Argininosuccinate lyase: notes on an antibody Fv

The target is a bacterial argininosuccinate lyase; the sequence used may be only one domain of it: MRVFGKIALAAVFMSLSAQAVAEDLEFLLGNETGVEIVGFYVSHPGTGSWEENLLEGDVLPSPGEVTVTIADGRDNCEYDIRTEFADGEFFEDYNLDLCELGAYVFQ
The starting binder, an antibody Fv with each chain numbered sequentially from its first residue: VH: QVQLVQSGAEVKKPGASVKVSCKASGYISTRALINWVRQAPGQGLEWMGLIQTINGKTNYAQKLQGRVTMTTDTSTSTAYMELRSLRSDDTAVYYCAREDKPTDDSYWGQGTLVTVSS VL: DIQMTQSPSSLSASVGDRVTITCKASQNVFKVLGWYQQKPGKAPKRLIYSASNLESGVPSRFSGSGSGTEFTLTISNLQPEDFATYYCQQDLDFPLTFGQGTKLEIK

Folding the sequences together gives this model.
């Protein structure tokens, strides 16, 4: 039996220092569910596309973590996120503020 | 196949408001972006803003901020765009354009002519 | 705001010709660019998404290319139904913006 976490938001928000917002965004993607993550998408809320799978060619095992870097040249903070698991389940969060996100953990 | 049907043409006086509807039929994704785009006579396309159907979140073009409201009614699969304090340069055909998030499919309504005349 | 500039503003061509329309972005939009066709009295129709991907049902004589700041729409073997106005649009960042349009007329 698989255990899915619906918790999208991690314990500590840290305000970034006064860096240019148009530079890279970083956060930790954590997997504590017992099921591999096979797809992770971060897309602009103004597009109908999920854009590219940021794990393309790899999976995130459980337990496991990976640093995600958003280097798309955009100056917005809000993104839509889709996470796909090896068992066919998925989770979506819309308009998540990535400028203030430290970690995004499934458990 | 999705079809978008918009409300009929309207004639308004300066200072009035208009509310255009856009009803979707056929297969409908629960995840969509509803854009509103207008076109003044003989002019190009101008993006007005959008609304996400999943959460009602809106993004408006800066020049329209404060005058425009975009909403959805998920029970009727209808999107609305209201433009207030109308001026003669708001005379245009108003289009709704739907993009389904899962599939990135694109659909456009037939357009609604709004004429603002004194 | 990202400015989109099309050239030429208008173009005359004959059935069977090959034409190229260009779109220039004021900053890098990667491949986040669509092409639209509009016939007189009709709604626009998207032909191409993500710079080069044809919409379902669009004839293969249409093609898109480019990335970054310069994009092209090429129409080979022009047909009578291709005489229309063409627009590019970026959806990288809000506000989403269209080019000013290129009117393609029959010679």
């Amino acid at each position: 039996m698989r255990v899915f976490g619906k918790i999208a938001l991690a314990a500590v928000f840290m305000s970034l220092s006064a860096q240019a917002v148009a530079e890279d965004l970083e956060f930790l993607l954590g997997n504590e569910t017992g099921v591999e993550i096979v797809g992770f998408y971060v897309s602009h809320p103004g597009t109908g596309s999920w854009e590219e799978n940021l794990l393309e060619g790899d999976v995130l095992p459980s337990p496991g973590e990976v640093t995600v870097t958003i280097a798309d040249g955009r100056d917005n903070c809000e993104y839509d996120i889709r996470t796909e698991f090896a068992d066919g389940e998925f989770f979506e969060d819309y308009n998540l503020d990535l400028c203030e996100l430290g970690a995004y953990v499934f458990q | 196949q999705v079809q978008l049907v918009q409300s009929g043409a309207e004639v308004k006086k300066p200072g009035a408001s208009v509310k255009v509807s856009c009803k979707a039929s056929g297969y409908i994704s629960t995840r969509a972006l509803i854009n509103w785009v207008r076109q003044a006579p003989g002019q190009g396309l101008e993006w007005m803003g959008l609304i996400q159907t999943i959460n009602g979140k809106t993004n408006y073009a800066q020049k329209l901020q404060g005058r425009v409201t975009m909403t959805t009614d998920t029970s009727t699969s209808t999107a609305y765009m209201e433009l207030r304090s109308l001026r003669s340069d708001d005379t245009a055909v108003y289009y709704c354009a739907r993009e389904d998030k899962p599939t990135d499919d694109s659909y456009w309504g037939q357009g609604t002519l709004v004429t603002v005349s004194s | 705001d990202i400015q989109m500039t099309q050239s030429p503003s208008s173009l005359s061509a004959s059935v069977g010709d090959r034409v190229t329309i260009t779109c220039k972005a004021s900053q890098n939009v990667f491949k986040v660019l669509g092409w639209y066709q509009q016939k007189p009295g009709k709604a626009p129709k998207r032909l191409i998404y993500s710079a080069s991907n044809l919409e379902s049902g669009v004839p293969s004589r249409f093609s898109g290319s480019g990335s970054g700041t310069e994009f092209t729409l090429t129409i080979s073997n022009l047909q009578p139904e291709d005489f229309a106005t063409y627009y590019c649009q970026q959806d990288l960042d809000f506000p989403l913006t269209f080019g000013q349009g290129t009117k393609l007329e029959i010679k």

Every structure here is modelled, and every change in binding is a computer's prediction; nothing has been measured at the bench.

1. The first mutation is light-chain F to E at position 30, in CDR-L1. After it, the binder is predicted to bind tighter, by a plain margin, and this variant becomes the incumbent. In the starting design, F30 rests against target D72 and G73. E30 makes no attractive contact in its place and lies near two target acids, E51 and D72. Like charges should not help, so the local contacts do not explain the gain. A polar side chain may simply suit this edge better than an exposed aromatic ring. Small shifts also appear elsewhere, including a new contact between light-chain V32 and target T47.

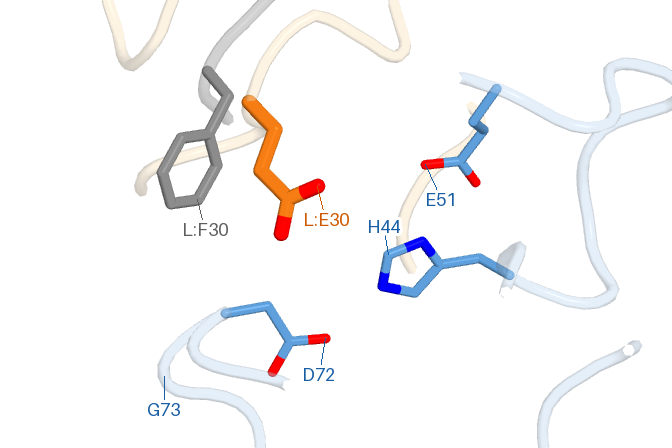
Close-up of light-chain F to E at position 30, with target residues H44, E51, D72 and G73; the old side chain is gray, the new one orange and the target blue. In every panel, a dashed line is a polar contact in that particular model; some don't hold up in repeat predictions, and the text doesn't count them.

2. It is through heavy-chain E to Q at position 99, in CDR-H3, that the binder is modified next, and its predicted affinity for the target holds steady. The incumbent stays. E99 hydrogen-bonds to the backbone of target G48. Q99 loses that bond and keeps only a faint contact with G46, while heavy-chain D104 also gives up a hydrogen bond to the backbone of S49. Since the prediction hardly moves, neither bond seems to carry much weight. Q is close to E in size and still polar, which may be why the loop tolerates it.

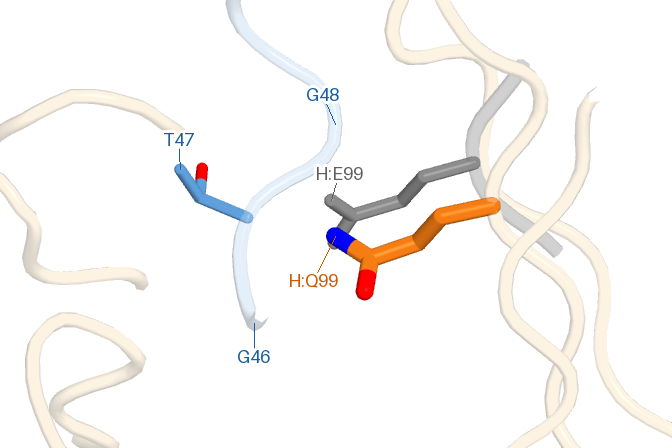
Close-up of heavy-chain E to Q at position 99, with target residues G46, T47 and G48.

3. Once light-chain F to Y at position 94 is introduced, in CDR-L3, the binder becomes neither a tighter nor a weaker binder, as far as the model can tell. The incumbent stays. F94 lies against target P45 and G46; Y94 keeps G46 but loses P45. Heavy-chain K101 and D104 also drop a few contacts with the target. The two side chains differ by one hydroxyl, so an aromatic ring is present either way, which probably accounts for the small effect.

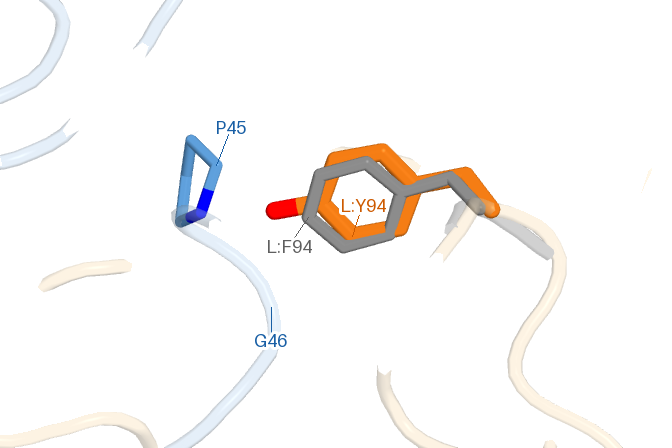
Close-up of light-chain F to Y at position 94, the old binder laid onto the new pose, with target residues P45 and G46.

4. All told, the heavy-chain E to F variant at position 99 is predicted to bind the target more weakly, by a plain margin. The incumbent stays, with E99 and its hydrogen bond to the backbone of target G48. The model cannot place the F99 variant with confidence, so there are no new contacts to compare. Q was tolerated here without that hydrogen bond, so its loss alone is a poor explanation. The bulk and greasiness of F are the likelier problem.

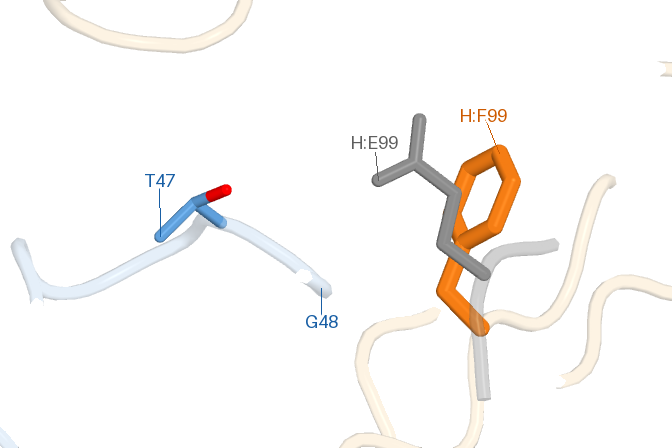
Close-up of heavy-chain E to F at position 99, with target residues T47 and G48.

5. After heavy-chain K to Y at position 101, in CDR-H3, the binder is predicted to bind far more loosely. The incumbent stays. K101 is a busy residue: it forms a salt bridge with target D80, hydrogen-bonds to S43 and to the backbone of T47 and S49, and lies against G48, W50, D80 and Y94. With Y101 the model finds no pose it trusts, so the replacement contacts are unknown. Y carries no positive charge to pair with D80, which is a likely part of the loss.

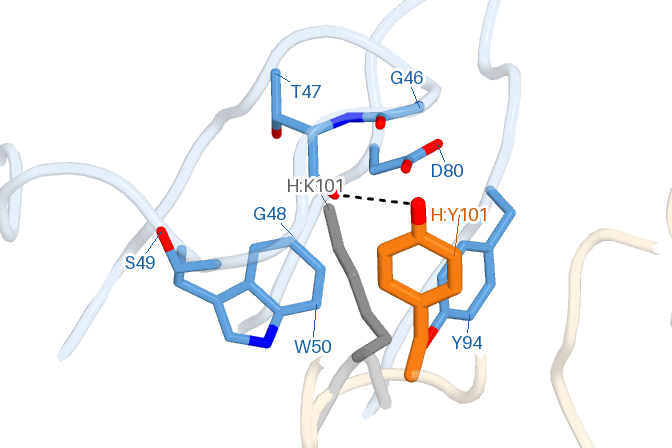
Close-up of heavy-chain K to Y at position 101, with target residues G46, T47, G48, S49, W50, D80 and Y94.

6. It is through heavy-chain L to T at position 33, in CDR-H1, that the binder is modified, and its predicted affinity for the target falls steeply. The incumbent stays. L33 sits against target G46 and T47. The T33 variant has no reliable modelled pose, so its contacts cannot be read. T is smaller and more polar than L, and probably fills this spot less well with nonpolar surface.

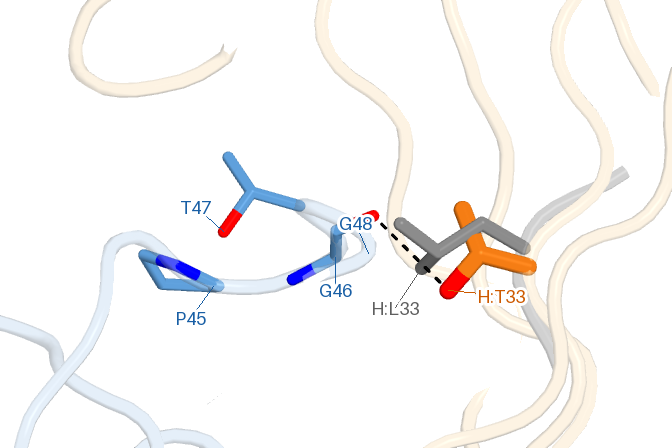
Close-up of heavy-chain L to T at position 33, with target residues P45, G46, T47 and G48.

7. Once light-chain D to E at position 91 is introduced, in CDR-L3, the binder becomes a plainly tighter binder by prediction, and this variant becomes the incumbent. D91 already touches target T47. E91 keeps that contact and adds a hydrogen bond to T47. The charge is unchanged and the side chain is one carbon longer, so the extra reach is the likely benefit. Light-chain D93 also regains a contact with target R74, while heavy-chain D104 loses its hydrogen bond to the backbone of S49.

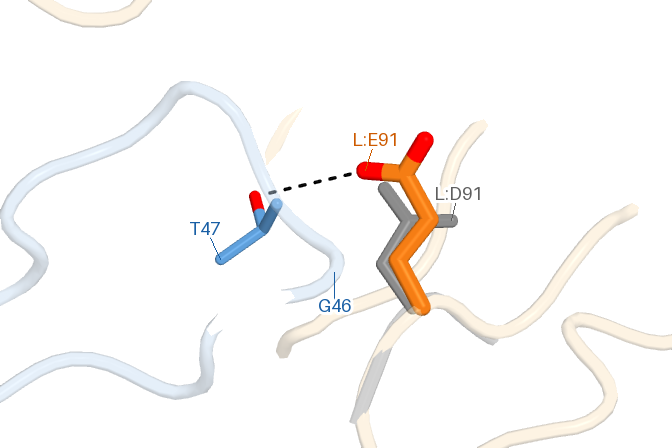
Close-up of light-chain D to E at position 91, with target residues G46 and T47.

8. All told, the heavy-chain L to F variant at position 50, in CDR-H2, is predicted to bind the target no differently. The incumbent stays. L50 makes only a marginal contact with target G46, whereas F50 settles against P45. Around it, heavy-chain Q52 trades its hydrogen bond to N95 for one to D80, N55 loses its bond to N95, and K57 loses its salt bridge with E78. The larger ring's new contact may be offset by these losses.

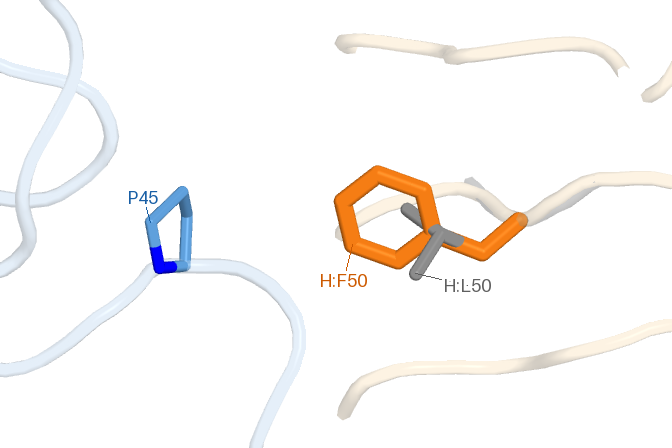
Close-up of heavy-chain L to F at position 50, the old binder laid onto the new pose, with target residue P45.

9. After heavy-chain Q to K at position 52, in CDR-H2, the binder is predicted to bind tighter, again by a plain margin, and this variant becomes the incumbent. Q52 has a single hydrogen bond, to target N95. K52 keeps it, adds a salt bridge with D80 and a hydrogen bond to the backbone of P45, and rests against P45 as well. The new positive charge facing D80 is the likeliest source of the gain. Some contacts from heavy-chain K101 and D104 to G48 and S49 are lost in exchange.

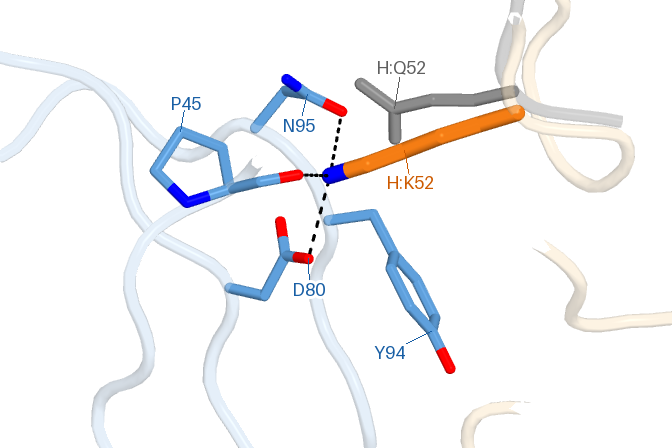
Close-up of heavy-chain Q to K at position 52, with target residues P45, D80, Y94 and N95.

10. It is through heavy-chain L to V at position 33 that the binder is modified, and its predicted affinity for the target holds steady. The incumbent stays. L33 now lies against target G46, T47 and G48; the shorter V33 reaches the same three residues only lightly. Heavy-chain K52 also loses its contact with P45, though K101 gains one with S49. V is smaller than L but just as nonpolar, which may be what this position needs most.

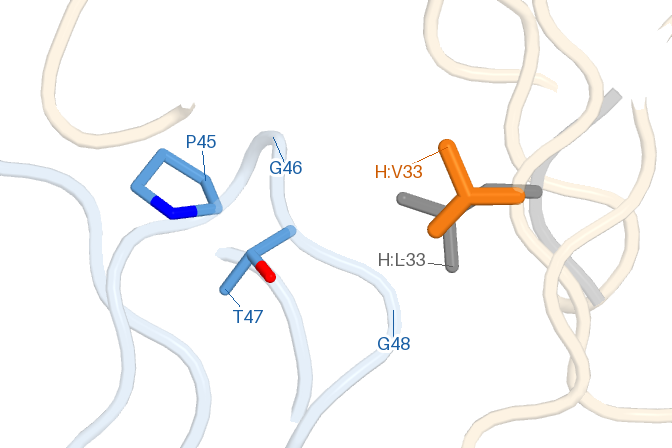
Close-up of heavy-chain L to V at position 33, with target residues P45, G46, T47 and G48.

11. Once light-chain D to G at position 93 is introduced, in CDR-L3, the binder becomes neither a tighter nor a weaker binder in the model's estimate. The incumbent stays. D93 forms a salt bridge with target R74, and G93, with no side chain, leaves only a trace of contact there. Losing an ion pair at so little predicted cost suggests that this one contributes little.

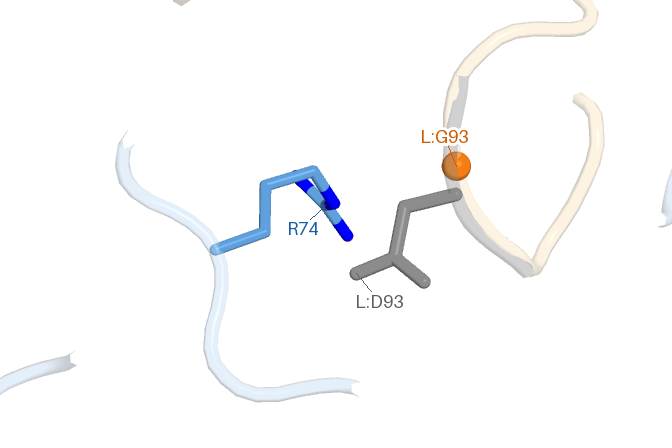
Close-up of light-chain D to G at position 93, with target residue R74.

12. All told, the light-chain L to Y variant at position 96, in CDR-L3, is predicted to bind the target far more weakly. The incumbent stays. On paper Y96 looks richer: L96 only touches target G46, while Y96 keeps that contact, touches H44, and hydrogen-bonds to H44 and to the backbone of G46. Elsewhere, heavy-chain L33 loses G48 and E99 loses its hydrogen bond to the G48 backbone. These losses look too small to explain so large a drop; crowding by the bulkier ring is possible, but the contacts do not show it.

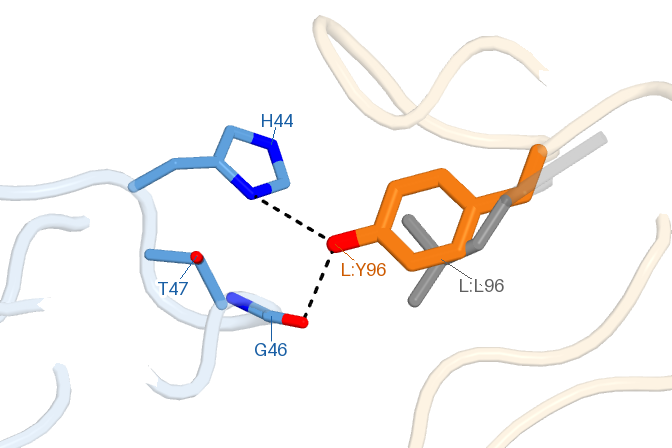
Close-up of light-chain L to Y at position 96, with target residues H44, G46 and T47.

13. After heavy-chain K to T at position 101, the binder is predicted to bind more loosely, by a plain margin. The incumbent stays. K101 holds its salt bridge with target D80, its hydrogen bonds to S43 and the backbone of T47, and its contacts with G48 and W50. T101 keeps only G48, and heavy-chain R31 loses its contact with Y94. T is short and uncharged, so it likely cannot replace what K does here.

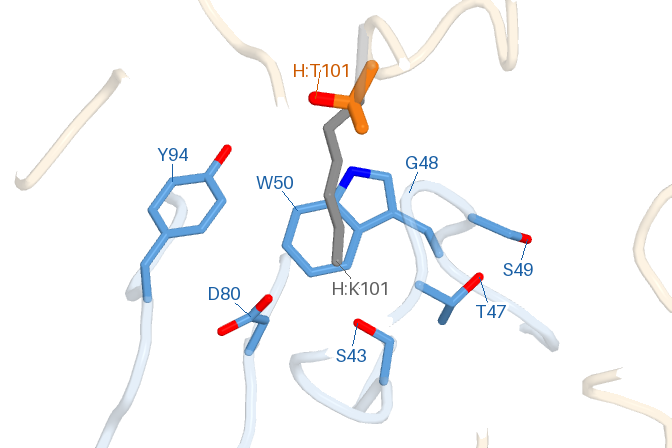
Close-up of heavy-chain K to T at position 101, with target residues S43, T47, G48, S49, W50, D80 and Y94.

14. It is through heavy-chain L to D at position 33 that the binder is modified, and its predicted affinity for the target falls steeply. The incumbent stays. In place of L33's contacts with target G46, T47 and G48, D33 only grazes those residues and P45. V33 touched just as lightly without a penalty, so the charge of D, set in a nonpolar spot, is the likelier fault.

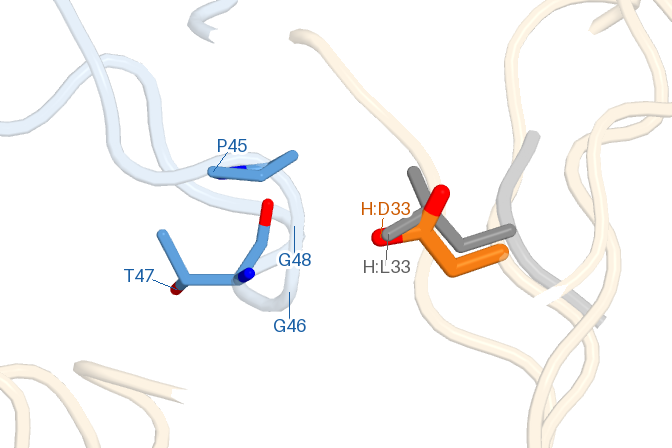
Close-up of heavy-chain L to D at position 33, with target residues P45, G46, T47 and G48.

15. Once light-chain E to F at position 30 is introduced, undoing the first mutation, the binder becomes a plainly weaker binder by prediction. The incumbent stays. F30 touches target D72 again, and E30's closeness to E51 and D72 is gone, yet the prediction worsens. Heavy-chain L50 also loses its contact with G46. The result agrees with the first trial, and the contacts still do not say why E is preferred.

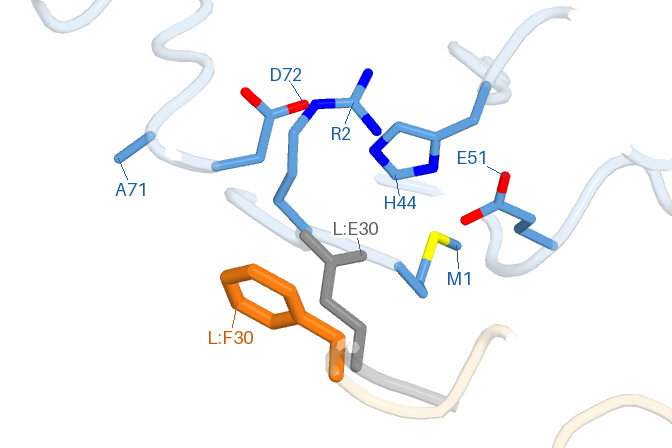
Close-up of light-chain E to F at position 30, with target residues M1, R2, H44, E51, A71 and D72.

The overall best is the variant from trial 9, which carries light-chain F30E and D91E and heavy-chain Q52K. It is predicted to bind far more tightly than the starting design.

The final binder: VH: QVQLVQSGAEVKKPGASVKVSCKASGYISTRALINWVRQAPGQGLEWMGLIKTINGKTNYAQKLQGRVTMTTDTSTSTAYMELRSLRSDDTAVYYCAREDKPTDDSYWGQGTLVTVSS VL: DIQMTQSPSSLSASVGDRVTITCKASQNVEKVLGWYQQKPGKAPKRLIYSASNLESGVPSRFSGSGSGTEFTLTISNLQPEDFATYYCQQELDFPLTFGQGTKLEIK

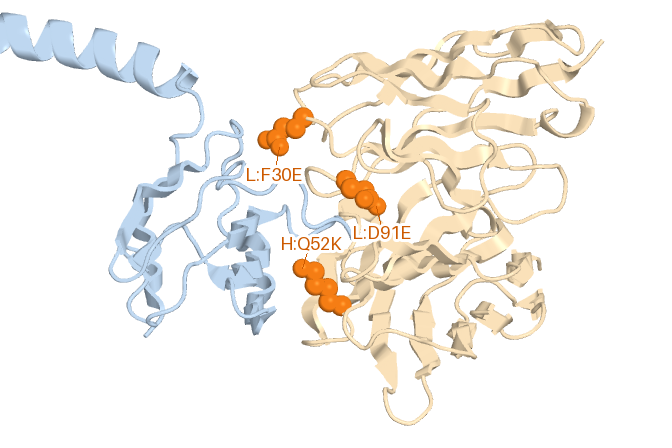
The whole final complex, target pale blue and binder pale orange, with the side chains that differ from the start shown as orange spheres.

What the predictions favor is a binder that puts positive charge against target D80 and a compact nonpolar surface against the G46 to G48 loop. On the heavy chain, K101 matters most clearly: both Y and T cost affinity in the model. K52 adds a second partner for D80. Position 33 wants a nonpolar side chain, L or V, and neither T nor D. Position 99 accepts E or Q but not F, while position 50 takes L or F equally well.

On the light chain, E91 is favored over D, probably for its reach to T47. L96 is best left alone, since Y is predicted to be very costly despite its added contacts. E30 beats F in both directions tested, for reasons that remain unclear. Positions 93 and 94 are forgiving of the changes tried, G and Y. Heavy-chain R31 and K57 form salt bridges with E92 and E78 in the final model, but no mutation tests them, so their weight is unknown. The broader caution is that counting contacts can mislead: a lost hydrogen bond or salt bridge sometimes costs nothing in these predictions, and new ones do not guarantee a gain.